The target is a cyclic nucleotide-binding domain-containing protein. Its site is a patch of loops with a few strand residues alongside, and the binder is a nanobody.

Target sequence: MEPISLTTALASFSERWSPRIVTAVNDYDVRVAKVEGEHVWHVHDHTDEFFLVLSGELRIGLRGPSGERTVVLPRGSVFTVPRGTEHKPYAPVPTEILLFEPTGTLTVGDRHDPVPDHVDATTGHTLA

Starting nanobody: EVQLVESGGGLVQAGGSLRLSCVASGITLKGHYLAWYRQPPGNERDWVATILKDELFYADSVKGRFTVSRDNAKNTLYLQMNSLEPEDTATYYCWDDDADIWGQGTLVTVSS

Folding the sequences together gives this model.
Amino acid sequence: MEPISLTTALASFSERWSPRIVTAVNDYDVRVAKVEGEHVWHVHDHTDEFFLVLSGELRIGLRGPSGERTVVLPRGSVFTVPRGTEHKPYAPVPTEILLFEPTGTLTVGDRHDPVPDHVDATTGHTLA
Amino acid sequence: EVQLVESGGGLVQAGGSLRLSCVASGITLKGHYLAWYRQPPGNERDWVATILKDELFYADSVKGRFTVSRDNAKNTLYLQMNSLEPEDTATYYCWDDDADIWGQGTLVTVSS
Repeated sequence: MEPISLTTALASFSERWSPRIVTAVNDYDVRVAKVEGEHVWHVHDHTDEFFLVLSGELRIGLRGPSGERTVVLPRGSVFTVPRGTEHKPYAPVPTEILLFEPTGTLTVGDRHDPVPDHVDATTGHTLA
Repeated sequence: EVQLVESGGGLVQAGGSLRLSCVASGITLKGHYLAWYRQPPGNERDWVATILKDELFYADSVKGRFTVSRDNAKNTLYLQMNSLEPEDTATYYCWDDDADIWGQGTLVTVSS
């Protein structure tokens, strides 16, 4: 097994909001994605969702008992959205992220608003 | 029909200015996630600027020289380009994320 370059992996695809599985750790996937514009409001009932920003700026709208707020993740930031928290990731600039979550986790979660065409409702794609 | 139409491109000397317009029909731009991209000859499309509600974002290469704005009454997105450089030569496209549509582009050529 050889090391995987995240730079090479990200250069290998152009689809936004369409994560690629780069490796696995136990029963978790390490995924990378290109993101820009808005994802969809969604929730994972049983899994936390981890984000690491490799380049650009990610924002995450969060809905909780106290109302809505937005967290801002510049390059190099990490954040975990707890299970049961309705959220919408979006990126005002072209942004590259790493996700770490259980294998088989659907990008749009267990409950979600209608999925726009630019959002890939997937459990992840392998690298070419 | 839903479309975005860019205009205002042309030939300009380095140091000059141009204002690009992107007129929308069949959709309303107010509240939408809107961006300008450019494609230099023989290269990939590069992000230039975003307007999202009241927030403005710029690529490092254009920051301080370009300004994105929206006129809701005219349903038009603008890109004001100042201090133009030969490296700004490209076809400029507007994009509406909410509608997932692109304009057909307007060519800007900056001569030295």

All structures and binding outcomes here are computed, not measured. Numbering runs sequentially along each chain, without an antibody scheme.

One part of the site holds target R16, E36, G37 and E38, while another holds R59 and the stretch from Y90 to P94. The starting nanobody meets the first with Y37 and CDR3, and the second with W47 and CDR2. Its Y33, in CDR1, spans both. Each step is compared with the reference, the best design so far.

What does F57L+D97E do to the starting design?

Result: Computed binding goes down sharply. In the reference, binder F57 rests against target R59, P92 and V93, while binder D97 forms a salt bridge with target R16. The variant cannot be placed reliably, so its contacts offer no explanation.

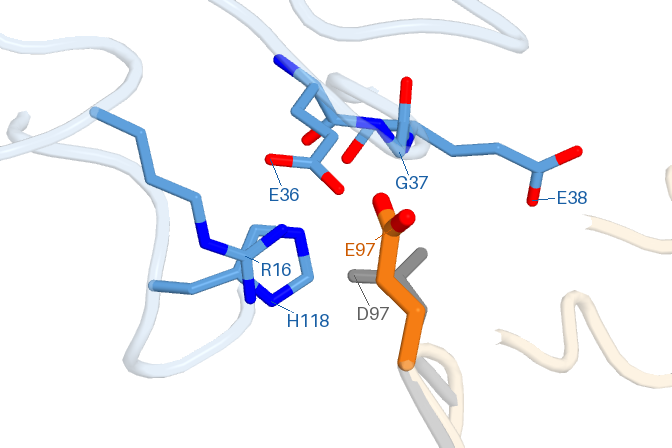
D97E is overlaid on the reference pose near target R16 and E38, with the old side chain gray, the new one orange and target residues blue. In every panel, a dashed line is a polar contact in that particular model; the discussion ignores those that don't recur across predictions.

What if the pair is L52Y+D97E?

Result: This is predicted to be severely damaging. Binder L52 normally lies against target Y90, and the variant has no dependable pose. Suspicion falls on the shared glutamate, though neither step isolates it.

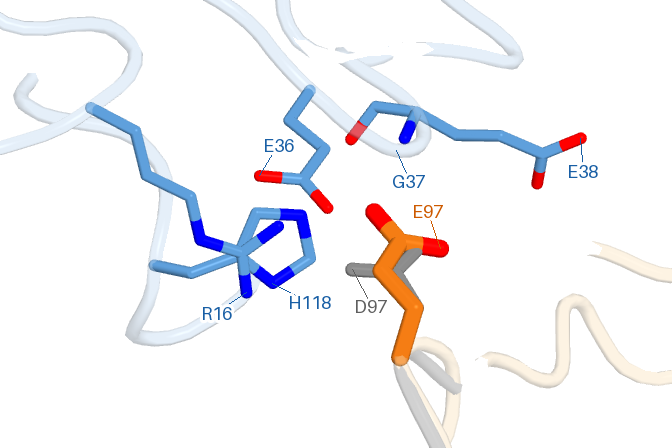
D97E is laid onto the reference pose beside target R16, G37 and E38.

How do two tyrosines in CDR2, L52Y+F57Y, fare?

Result: Computed binding goes far down, and the placement is uncertain. Both changes add bulk and a hydroxyl where nonpolar side chains meet target Y90, P92 and V93, which may spoil the fit.

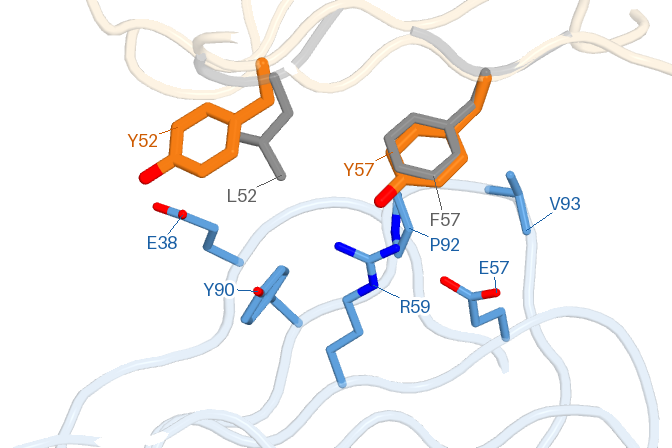
L52Y+F57Y is superimposed on the reference pose near target R59, Y90 and P92.

What about Y33T+T50Y, which swaps two side chains?

Result: The swap is predicted to be very damaging. Binder Y33 hydrogen-bonds to the target backbone at G37, A91 and P92, and binder T50 does so at P92. A ring at 50 might crowd that backbone, but there is no trustworthy pose to check.

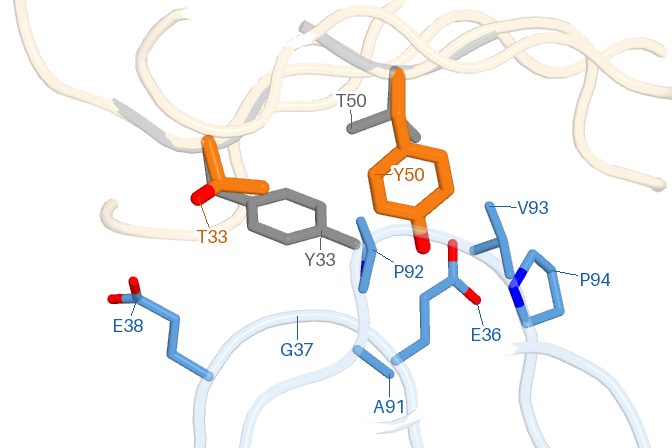
Y33T+T50Y is overlaid on the reference pose by target G37, A91 and P92.

What follows from the larger aromatics of Y33W+D100Y?

Result: Computed binding goes down. The binder gives up the Y33 hydroxyl and the D100 charge that pairs with target R16. Where the new rings sit is unresolved.

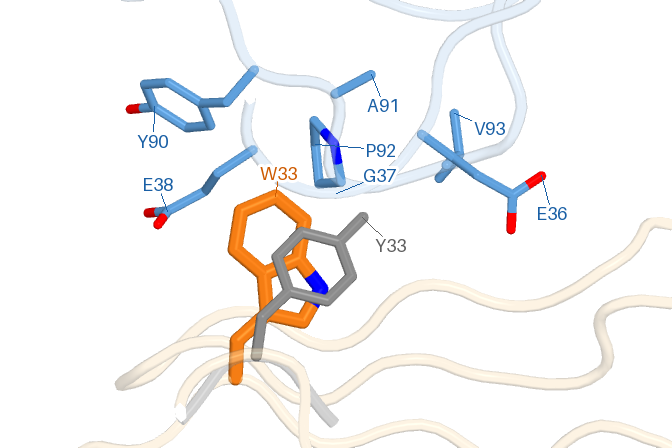
Y33W appears with target G37, A91 and P92.

Suppose two CDR3 acids become neutral, in D97S+D100N?

Result: The pair is predicted to be advantageous and becomes the reference. Both salt bridges to target R16 disappear, as does a hydrogen bond to the target E38 backbone, but position 97 no longer holds a negative charge near E38. Binder S97 only grazes the target, and N100 leans on target H118. Meanwhile, binder Y33 trades target A91 for E36, and F57 loses touch with target R59. Less repulsion from the target's glutamates is a plausible reason, though neither change can be credited alone.

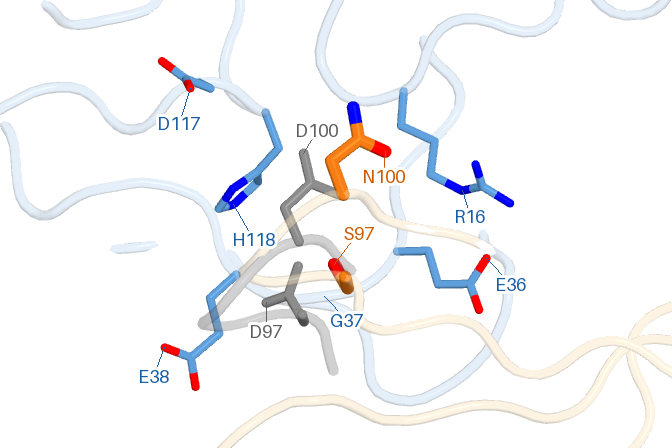
D97S+D100N is shown among target R16, E36, E38 and H118.

From there, where does Y33I+S97E lead?

Result: Computed binding goes down steeply, with no reliable pose. Isoleucine cannot make the tyrosine's hydrogen bonds to target E36 and P92, and glutamate returns an acid to 97. This step cannot separate the two.

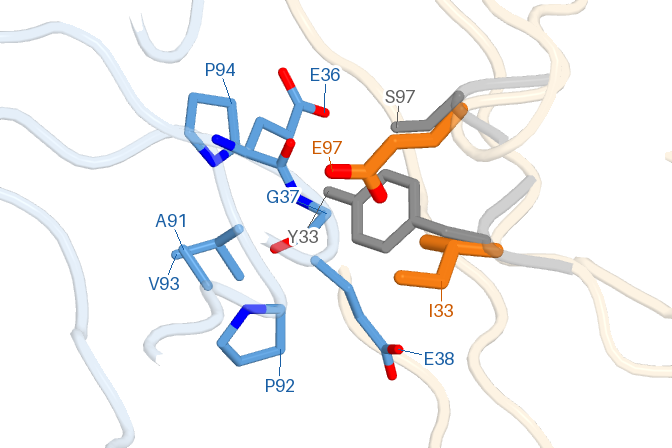
Y33I+S97E is laid onto the reference pose near target E36, E38 and P92.

What does D98N do alone?

Result: Computed binding goes up, and the change is kept. Binder D98 merely brushes target H118, whereas N98 hydrogen-bonds to target E38. An amide of nearly the same size can donate a bond to a carboxylate that aspartate would repel, which probably explains the gain.

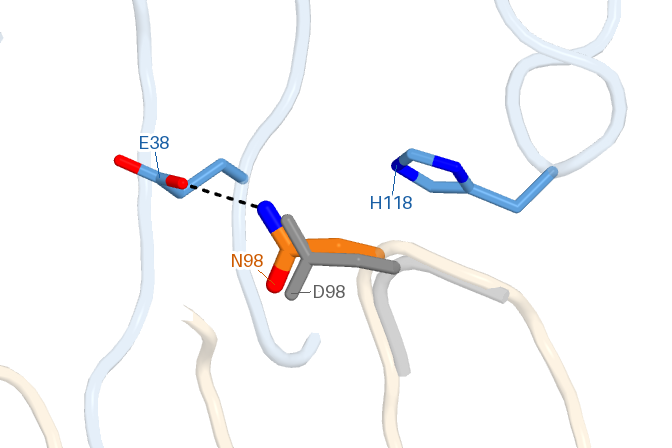
D98N is drawn beside target E38 and H118.

How does this reference respond to L52Y+S97E?

Result: The step is predicted to be strongly damaging. Binder Y52 stays against target Y90 and hydrogen-bonds to E38, while binder E97 bonds to target H118. However, the bonds from binder T50 to target P92 and from binder N98 to target E38 are lost. New contacts apparently need not repay what they displace.

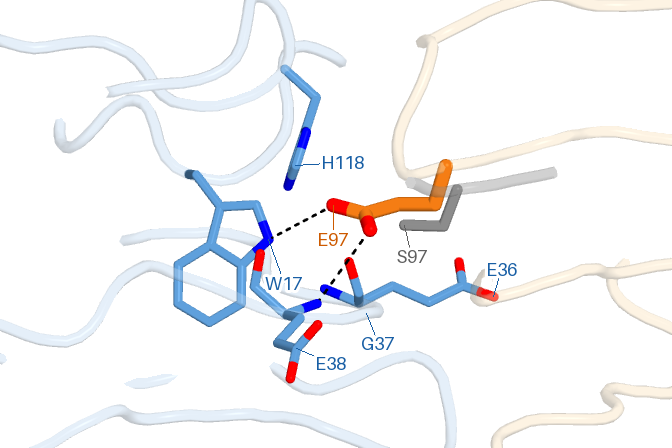
S97E appears with target G37, E38 and H118.

And S97A+N100D?

Result: Computed binding goes down a long way, and the pose is uncertain. The binder loses a small hydroxyl near target E36 and E38 and regains an acid beside target H118. Either could contribute.

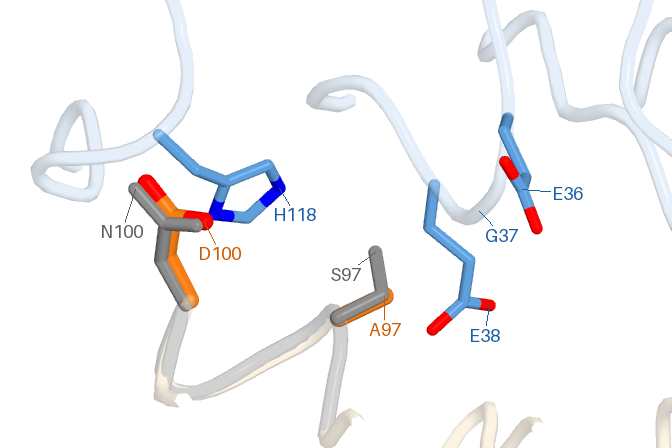
S97A+N100D is overlaid on the reference pose by target E36, E38 and H118.

What is the effect of S97E by itself?

Result: It is predicted to be severely damaging. Serine sits lightly between target E36, G37, E38 and H118, where a longer, negative side chain would likely be repelled. No firm pose confirms that reason, but this change suffices for a large loss.

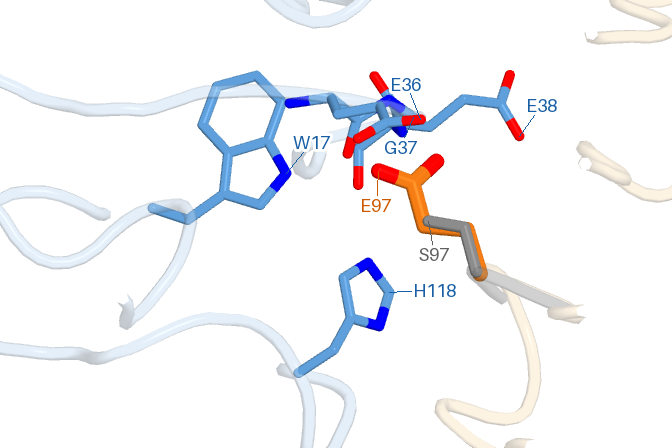
S97E is superimposed on the reference pose near target E36, G37 and E38.

What happens with F57L+S97E?

Result: Computed binding again goes far down, without a dependable placement. Since S97E does this alone, we learn little about removing the binder's ring from target P92 and V93.

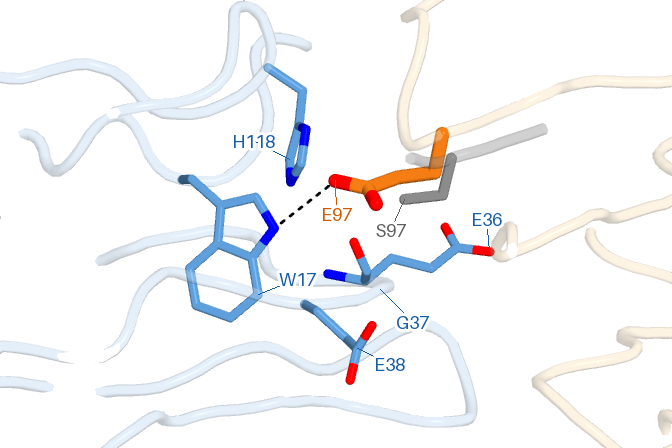
S97E is shown with target E36, E38 and H118.

So what does F57L do on its own?

Result: It too is predicted to be highly damaging. Leucine still touches target P92 and V93, so the contacts do not explain the loss. Perhaps the broad, flat ring covers the proline better than a branched chain can.

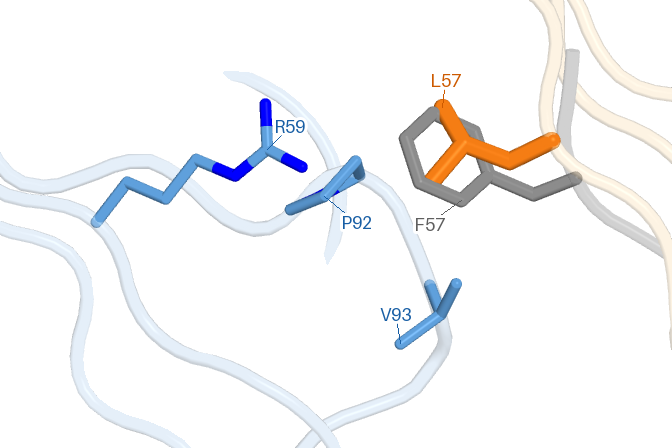
F57L is drawn against target R59, P92 and V93.

How about W95D, next to the target's arginine?

Result: Computed binding goes down sharply. Binder W95 lies against target R16 and E36. Aspartate could in principle pair with the arginine, but it offers much less surface and may repel the glutamate. The variant's own contacts are unresolved.

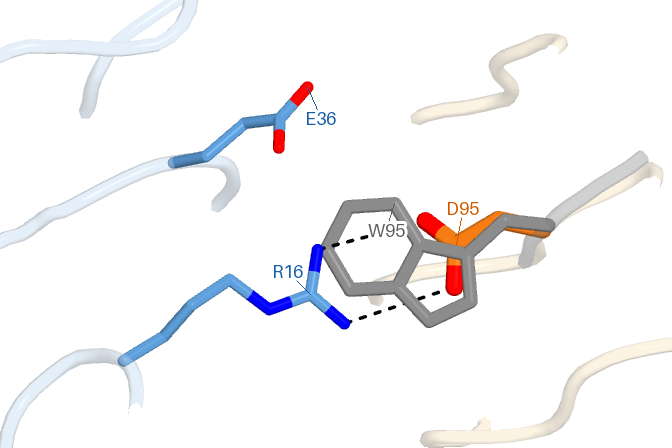
W95D appears beside target R16 and E36.

What if N98D+N100D restores two starting residues?

Result: The reversal is predicted to be damaging. Binder D98 puts a like charge near target E38 in place of a hydrogen bond. Binder D100 stays on target H118 without recovering its salt bridge. Binder Y33 regains a bond to the target A91 backbone, evidently too little to compensate.

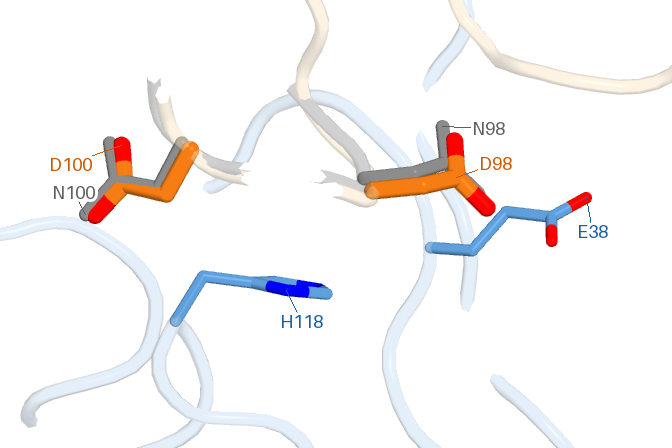
N98D+N100D is shown with target E38 and H118.

What comes of G31D+Y33I in CDR1?

Result: Computed binding goes up, and both changes are kept. Binder D31, like the glycine before it, makes no lasting target contact. Binder I33 gives up hydrogen bonds to target E36 and P92 and nestles against G37, E38 and Y90. That packing may be the benefit, but D31 could act indirectly. The earlier loss with Y33I+S97E now looks more like the glutamate's doing.

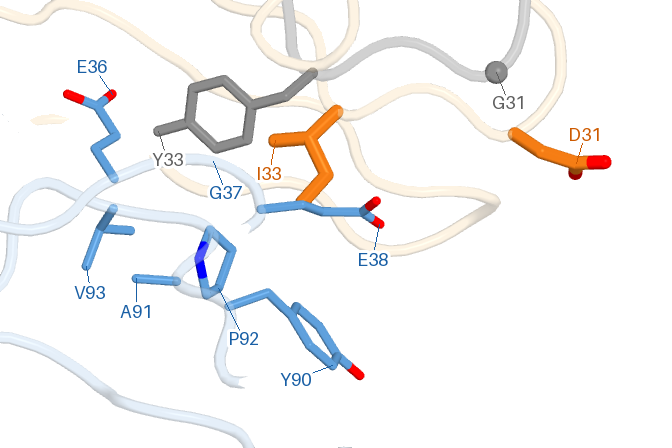
G31D+Y33I is drawn with target G37, E38, Y90 and P92.

This design, carrying G31D+Y33I+D97S+D98N+D100N, is the best overall. Its predicted binding is far better than the start's, and its interface is modelled with confidence.

Final nanobody: EVQLVESGGGLVQAGGSLRLSCVASGITLKDHILAWYRQPPGNERDWVATILKDELFYADSVKGRFTVSRDNAKNTLYLQMNSLEPEDTATYYCWDSNANIWGQGTLVTVSS

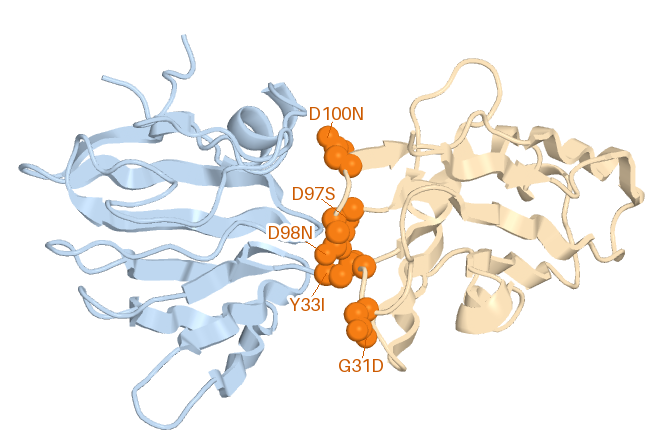
The whole final complex shows the target in pale blue, the binder in pale orange and the changed side chains as orange spheres.

What, then, does this target want? The predictions favor large aromatics at binder positions 57 and 95, with phenylalanine on target P92 and V93 and tryptophan on target R16 and E36. Near target E38 and H118, they favor a neutral, polar CDR3: a small serine at 97 and asparagines at 98 and 100. Nonpolar isoleucine suits binder position 33, at least alongside D31.

The remaining modelled contacts come from binder residues never changed alone. Y37 hydrogen-bonds to target R16 and E36, and T50 to the target P92 backbone. W47 covers target V93 and P94, L52 meets target Y90, and E55 pairs with target R59.

The predictions argue against acids at binder positions 97 and 98, against F57L or W95D, and, less certainly, against tyrosine at 50 or 52. Above all, they favor keeping the aromatic packing while holding negative charge away from target E36 and E38, even at the price of salt bridges to R16.